Scientist: An exposed phenylalanine marks this site, on a strand beside a glutamate-rich helix. The target is a copper-binding protein from Gemmatimonadota, possibly one domain of it.

Target: MKTTRLKVSGMTCGHCVSTVEKSLRNQRGVRNATVHLESGAAEVEYDESAVAPEQLIAAVEEEGYPATFDGPGA

Starting nanobody: QVQLVESGGGLVQAGGSLRLSCAASGFLSNIIYMAWYRQAPGKEREWVAAIFIRVDLTRYADSVKGRFTISRDNAKNTVYLQMNSLKPEDTAVYYCNVLRMEGEYYSERYWGQGTQVTVSA

Folding the sequences together gives this model.
């Protein structure tokens, strides 16, 4: 298990937060994802043997929100 | 820093093909992601296709699957977008971008200036 923090651009409301959380949680190997609207941060706990961290970026970007890695997470 | 220059845009009839190129220069170590976005007038910038270098994975937006192919050359400093069966809806400025890792946990995104693609009916 590993954690990472993403910086997610373009989120403006609670619906955006739910969309991003759902997209991440639907990735195989993701244990949990928590998105914070004010900071644009997404905290993701995932199984690094089951999902590559780049796939977390892909999941968020496919919903229309550019993302970067922004730290190891909590 | 990373600089990106797109080329290969132009005017083409519906049903035609174009091949876009994106040449990367500067500090190219640890690039893990190369992608194409596009933006039509009055619309939001839209993700089109990406290649995830470390896991050798390609992804496509549903609107372009089966028509567009992303690839890169063996030198790994140029990414291509082969666009076939073009439609007027594909008209946009196409932007290349990359994601470069900074250490284990941080990354930075770099964008090109864009190349215009116009598809006439």
């Amino acid at each position: 298990m590993k954690t990472t923090r993403l910086k997610v651009s373009g989120m403006t409301c609670g619906h955006c937060v739910s969309t991003v959380e759902k997209s991440l949680r639907n990735q195989r190997g993701v244990r949990n994802a928590t998105v914070h609207l004010e900071s644009g941060a997404a905290e993701v706990e995932y199984d690094e043997s089951a999902v590559a961290p780049e796939q977390l970026i892909a999941a968020v970007e496919e919903e229309g929100y550019p993302a970067t890695f922004d730290g190891p997470g909590a | 820093q990373v600089q990106l220059v797109e080329s290969g845009g132009g005017l083409v009839q519906a049903g035609g093909s174009l091949r876009l190129s994106c040449a990367a220069s500067g500090f190219l170590s640890n690039i893990i992601y190369m992608a194409w976005y596009r933006q039509a007038p009055g619309k939001e910038r839209e993700w089109v296709a990406a290649i995830f270098i470390r896991v050798d994975l390609t992804r496509y937006a549903d609107s372009v699957k089966g028509r567009f192919t992303i690839s890169r050359d063996n030198a790994k400093n140029t990414v291509y977008l082969q666009m076939n069966s073009l439609k007027p809806e594909d008209t946009a400025v196409y932007y290349c971008n990359v994601l470069r890792m900074e250490g284990e946990y941080y990354s930075e995104r770099y964008w090109g200036q864009g190349t215009q693609v116009t598809v006439s009916a």

Colleague: That is the target's Phe69, numbering each chain sequentially, without an antibody scheme. Every structure and outcome here is predicted, and none is measured.

Scientist: The first round is Asn30Gly/Ser107Thr. The binder's Asn30 has no steady contact, while its Ser107, in CDR3, lies against target Phe69 and hydrogen-bonds to its backbone. Does this reduce affinity?

Colleague: Yes, predicted affinity falls. Thr107 keeps those bonds and Gly30 touches nothing, but binder Leu99 loses target Thr68. Either mutation could be responsible.

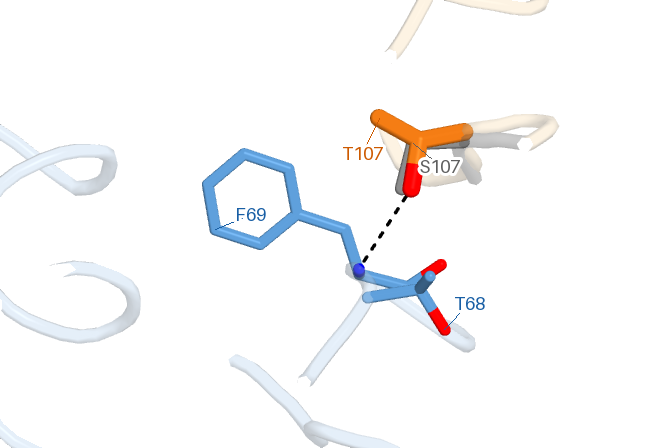
Ser107Thr near target Thr68 and Phe69, with the old side chain gray, the new one orange and target residues blue. Only one of the repeated predictions is pictured each time, with dashes for its possible hydrogen bonds; a bond that most other predictions lack is treated as absent in the text.

Scientist: Could Arg54Gly/Ser107Thr boost binding? Besides changing Ser107, it replaces CDR2's Arg54, which forms a salt bridge with target Glu54.

Colleague: No, predicted binding drops sharply, and no reliable pose emerges. The earlier Thr107 design fares less badly, so losing the arginine probably matters.

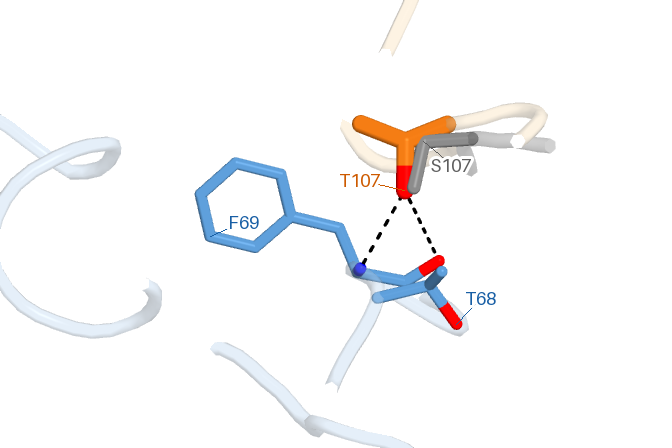
Ser107Thr near target Thr68 and Phe69.

Scientist: CDR3's Arg109 pairs with target Glu61 and bonds to the Ala67 backbone. Can I order Arg109Tyr without losing binding?

Colleague: No, binding is expected to drop. Tyrosine hydrogen-bonds to both and adds contact with target Pro66 and Thr68, but that apparently cannot replace the positive charge.

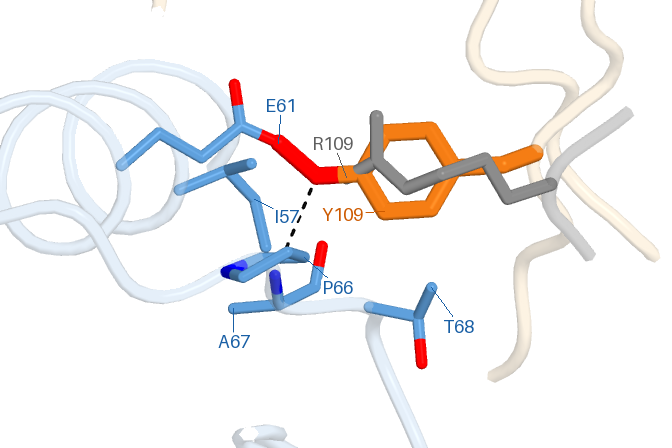
Arg109Tyr among target Ile57, Glu61, Pro66, Ala67 and Thr68.

Scientist: CDR3's Tyr106 rests on target Asp70 and Gly71. What is the outlook for Tyr106Glu?

Colleague: Predicted binding is impaired. Glutamate keeps only Asp70, where like charges may repel.

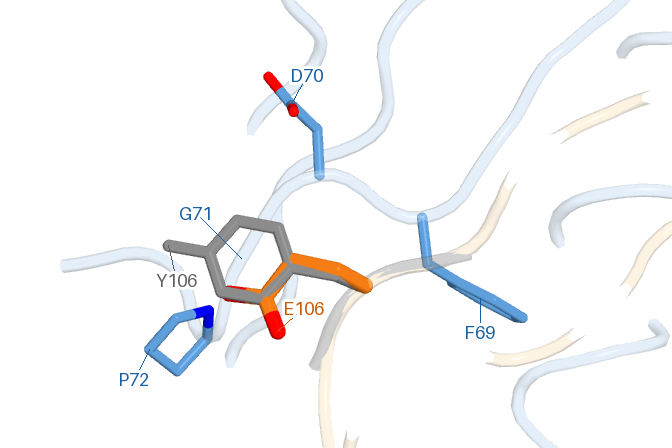
Tyr106Glu beside target Phe69, Asp70, Gly71 and Pro72.

Scientist: CDR1's Tyr33 hydrogen-bonds to target Glu61, and CDR2's Val55 grazes target Ala52. How would you describe the impact of Tyr33Leu/Val55Ile?

Colleague: Positive, by prediction, so this becomes the working design. Leu33 only brushes target Ile57 and Glu61, Ile55 settles against Ala52, and binder Arg109 reaches target Pro66. Less bulk at 33 or more reach at 55 could explain it.

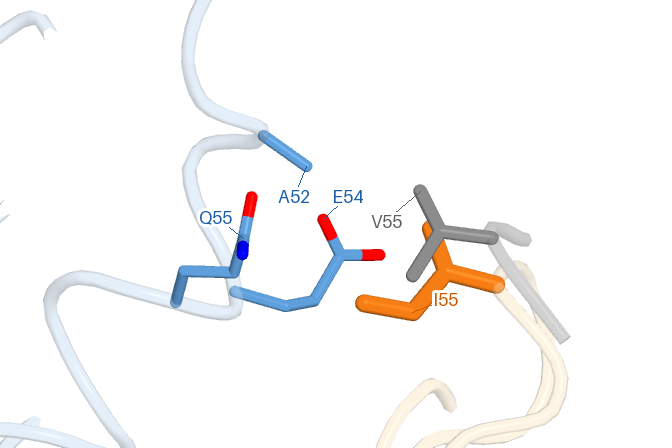
Val55Ile near target Ala52, Glu54 and Gln55.

Scientist: Does Leu33Arg, replacing that light touch on Ile57 and Glu61, reduce affinity?

Colleague: No, computed affinity is about the same, and we keep leucine. Arg33 forms a salt bridge with Glu61, perhaps redundantly, since Arg109 already supplies one.

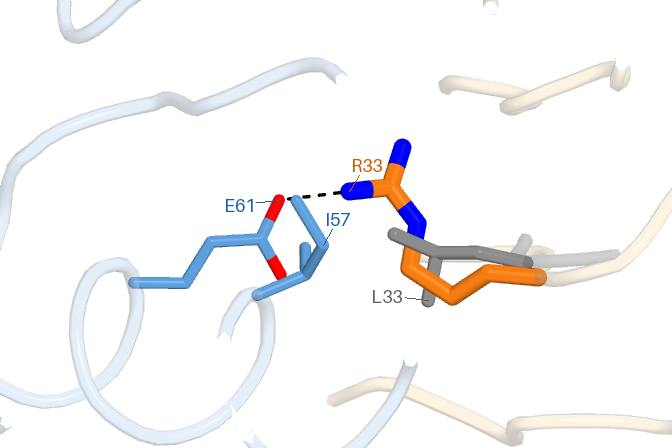
Leu33Arg beside target Ile57 and Glu61.

Scientist: CDR1's Ala35 has no steady target contact. Could Ala35Gly boost binding?

Colleague: Yes, predicted binding improves, and it joins the working design. Glycine makes no contact either, so the contacts leave the gain unexplained.

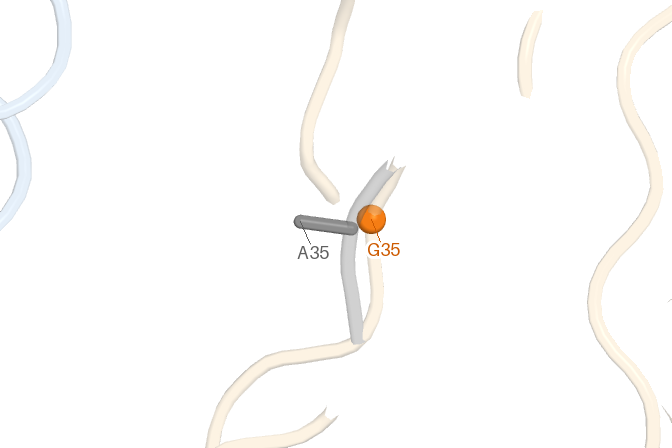
Ala35Gly, with no target residue close enough to draw.

Scientist: Can I safely order Tyr106Ala, removing the ring over target Asp70 and Gly71?

Colleague: No, expect weaker binding. Alanine just skims target Phe69, and binder Glu104 and Tyr105 both lose target Lys2. The ring may brace the loop as well as cover the strand.

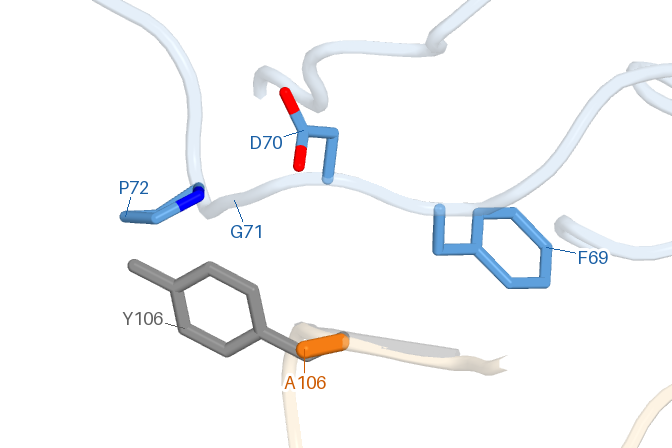
Tyr106Ala beside target Phe69, Asp70, Gly71 and Pro72.

Scientist: CDR3's Glu104 forms a salt bridge with target Lys2. How does Glu104Asp compare with the working design?

Colleague: Predicted binding is comparable, and Glu104 stays. The shorter aspartate loses the bridge, which therefore seems dispensable.

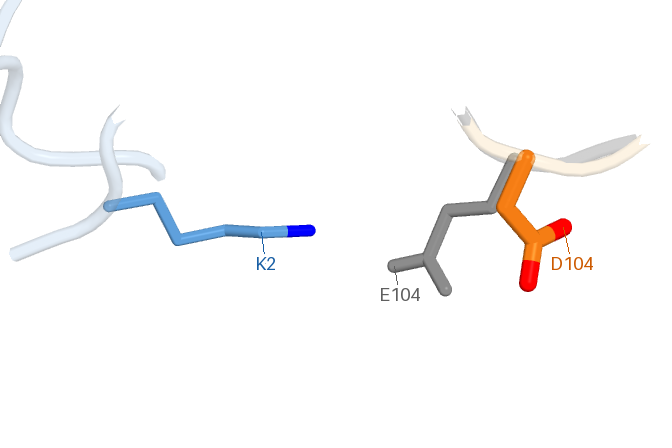
Glu104Asp near target Lys2.

Scientist: What is the impact of Arg54Lys/Ser107Lys, at the binder's contacts with target Glu54 and Phe69?

Colleague: Strongly negative in the prediction. The nanobody adopts a different pose, with both lysines pairing with target Glu62, and Lys107 leaving the strand for the helix near Gln55, Ala58 and Ala59. The new bridges apparently cannot replace the original arrangement.

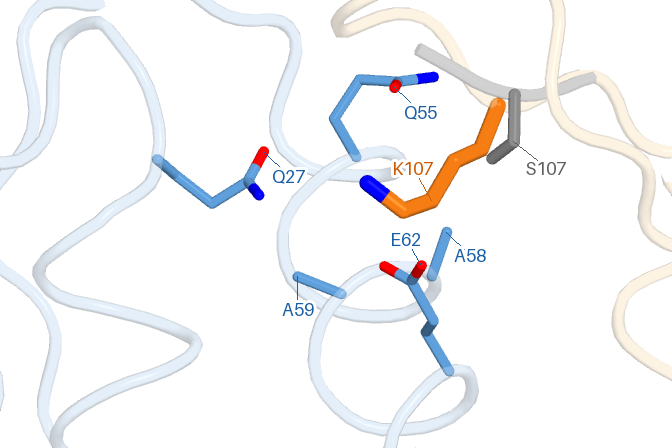
Ser107Lys, with the old binder laid onto the new pose, near target Gln55, Ala58, Ala59 and Glu62.

Scientist: CDR2's Arg59 pairs with target Glu62, and CDR3's Leu99 sits against target Ile57 and Thr68. Does Arg59Thr/Leu99Phe reduce affinity?

Colleague: Yes, predicted affinity falls steeply. Phe99 adds target Phe69, but Thr59 loses the salt bridge, and framework Tyr37 and Trp111 lose packing against target Glu61 and Pro66. Lost charge or crowding could be the cause.

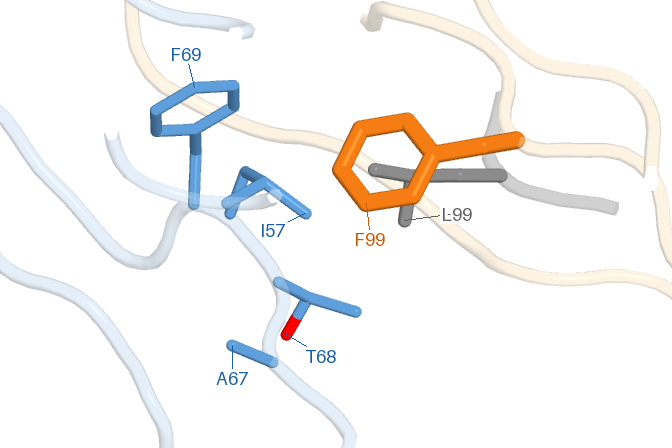
Leu99Phe among target Ile57, Ala67, Thr68 and Phe69.

Scientist: CDR2's Ala50 grazes target Glu61, and Ser107 holds the Phe69 backbone. Could Ala50Val/Ser107Met boost binding?

Colleague: No, the prediction is far worse, with no trustworthy pose. Both side chains grow, and either might lack room.

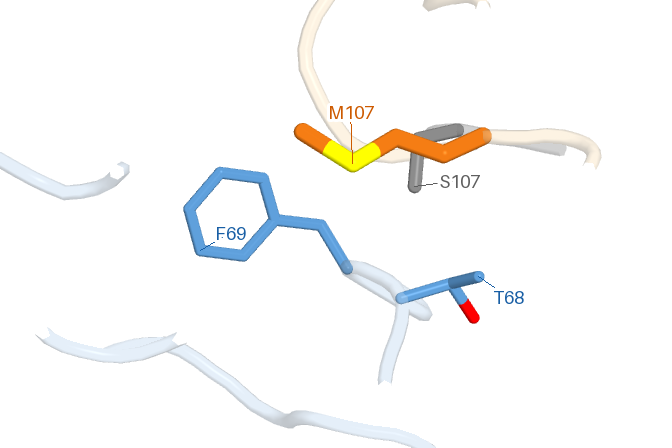
Ser107Met near target Thr68 and Phe69.

Scientist: Binder Ile55 lies against target Ala52 and Glu54. Can I order Ile55Gln without worry?

Colleague: No, binding is predicted to weaken. Glutamine keeps both contacts and adds a hydrogen bond to Glu54, but binder Phe52 loses target Ile57. This spot seems to prefer a nonpolar side chain.

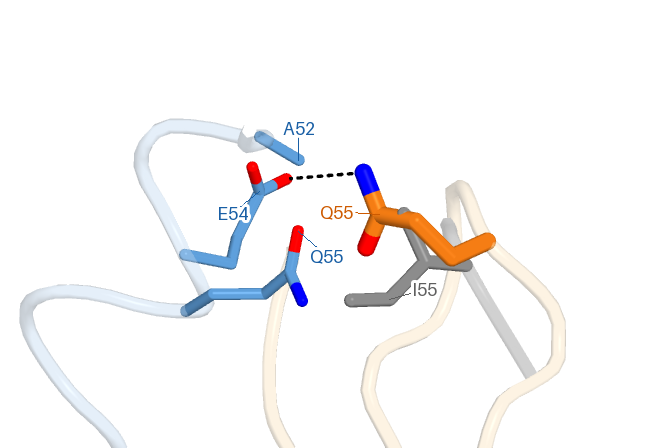
Ile55Gln beside target Ala52, Glu54 and Gln55.

Scientist: What do you expect from Tyr106Asp/Ser107Asp, where the binder runs along target Phe69 through Gly71?

Colleague: Greatly impaired binding, by prediction. Asp106 has no steady contact. Asp107 still bonds to Phe69, but the backbone-to-backbone bond there disappears, as does binder Tyr105's with Gly71. Negative charges near target Asp70 may loosen the pairing.

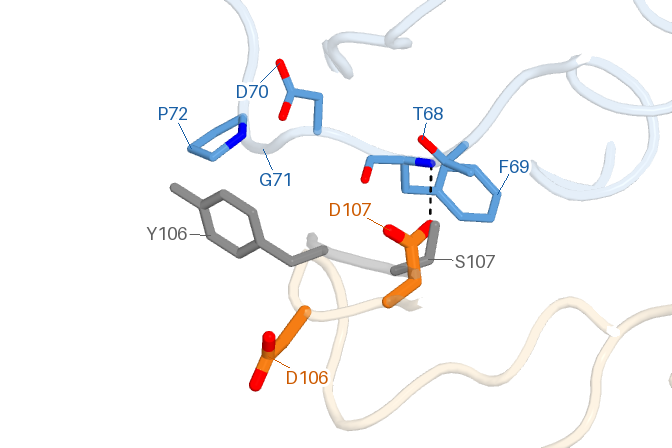
Tyr106Asp/Ser107Asp along target Thr68 through Pro72.

Scientist: CDR3's Tyr105 touches target Lys2, Gly71 and Pro72, with a backbone bond to Gly71, and Ser107 bonds to Phe69. How about Tyr105Phe/Ser107Val, which removes both hydroxyls?

Colleague: The predicted impact is strongly negative. Phe105 loses Lys2 but keeps the rest, while Val107 touches target Thr68 and Phe69 without any hydrogen bond. That implicates 107, though it doesn't isolate it.

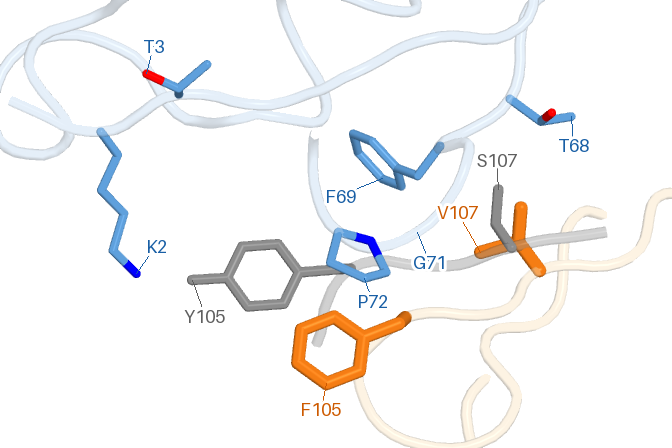
Tyr105Phe/Ser107Val near target Lys2, Thr68, Phe69, Gly71 and Pro72.

Scientist: Does Leu33Gly/Tyr105Asp reduce affinity? Leu33 brushes target Ile57 and Glu61, and Tyr105 has the contacts just described.

Colleague: No, it raises predicted affinity, and both mutations enter the working design. Gly33 has no steady contact. Asp105 keeps Gly71 and Pro72, including the backbone bond, while both it and Glu104 are out of contact with target Lys2. Nothing in those contacts explains the gain.

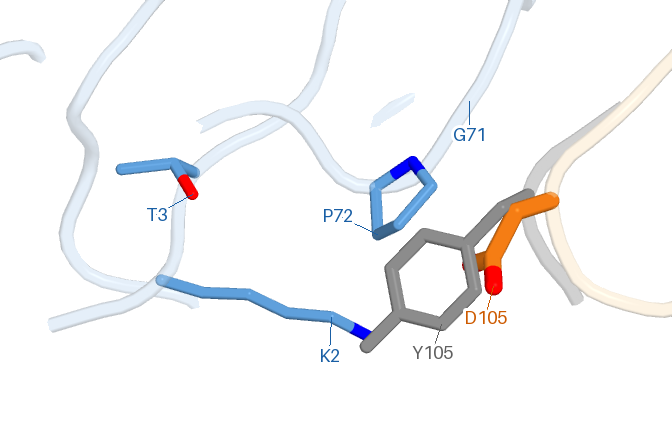
Tyr105Asp near target Lys2, Thr3, Gly71 and Pro72.

Scientist: Could Arg109Trp boost binding, replacing the arginine that holds target Glu61 and Ala67?

Colleague: No, expected binding declines. Tryptophan keeps the Ala67 bond and leans on Glu61 and Thr68, but the salt bridge goes, and binder Leu99 loses target Ile57. As with tyrosine, a ring seems a poor trade for charge.

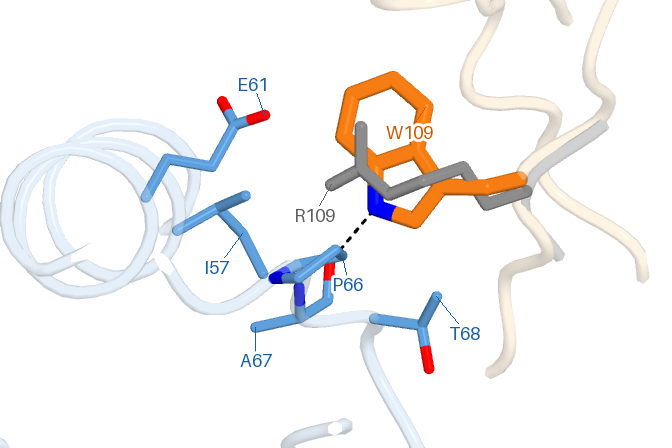
Arg109Trp among target Ile57, Glu61, Pro66, Ala67 and Thr68.

Scientist: Binder Ile55 touches target Ala52 and Glu54, and Asp105 touches Gly71 and Pro72. Can I order Ile55Val/Asp105Tyr without losing binding?

Colleague: Yes, predicted binding holds about steady, and the working design stays. Val55 loses Ala52, while Tyr105 matches aspartate's contacts. Unless these reversions cancel out, the earlier paired gains probably owe more to shrinking position 33.

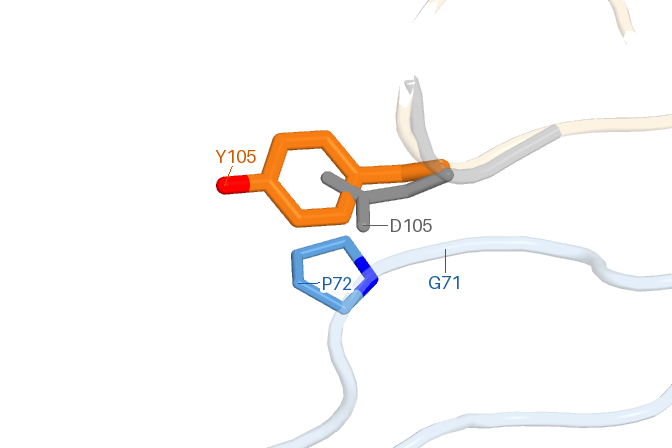
Asp105Tyr beside target Gly71 and Pro72.

Scientist: Ala50 grazes target Glu61, and Tyr106 covers target Asp70 and Gly71. What is the outlook for Ala50Met/Tyr106Leu?

Colleague: Predicted binding is badly impaired. Met50 still only grazes Glu61, Leu106 loses Gly71, and binder Tyr37 loses its packing against Glu61. Crowding at 50 may compound the loss of the ring.

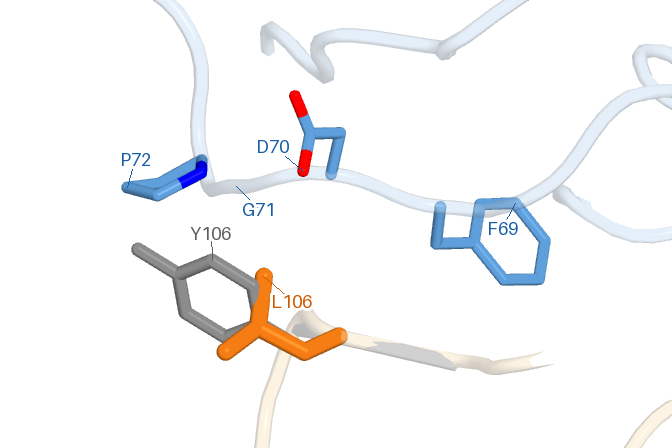
Tyr106Leu beside target Phe69, Asp70, Gly71 and Pro72.

Scientist: Which design is best overall?

Colleague: The one carrying Tyr33Gly/Ala35Gly/Val55Ile/Tyr105Asp. It is predicted to bind far better than the start, with a confidently modelled interface.

Final nanobody: QVQLVESGGGLVQAGGSLRLSCAASGFLSNIIGMGWYRQAPGKEREWVAAIFIRIDLTRYADSVKGRFTISRDNAKNTVYLQMNSLKPEDTAVYYCNVLRMEGEDYSERYWGQGTQVTVSA

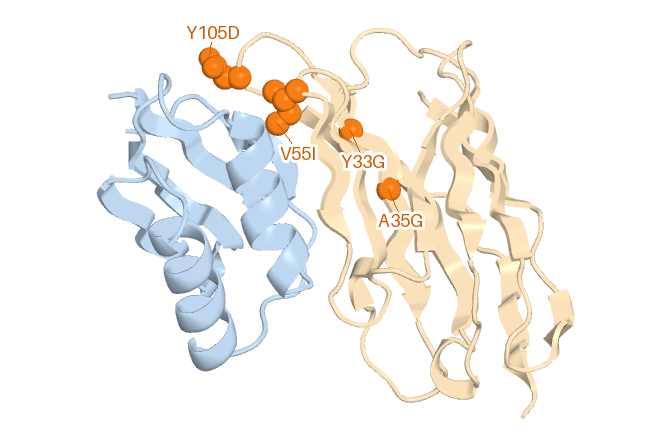
The final complex, with the target pale blue, the binder pale orange and side chains that differ from the start as orange spheres.

Scientist: So what does this target want from a binder?

Colleague: The predictions favor a CDR3 that pairs with the target's strand, with backbone bonds from binder 107 to Phe69 and from 105 to Gly71. They favor tyrosine at 106, serine at 107 and nonpolar support from Leu99 and Met101. Positions 104 and 105 look more tolerant.

For the acidic helix, they favor binder arginines at 54, 59 and 109, facing target Glu54, Glu62 and Glu61 respectively, though only 109 is tested alone. Binder Tyr37, Trp47 and Phe52 add aromatic contact along that helix. Isoleucine or valine suits binder 55, and glycine suits 33 and 35.

They argue against trading Arg109 for a ring, removing the ring at 106 or putting glutamine at 55. Replacing Ser107 or enlarging Ala50 also looks risky, although those mutations always come with another.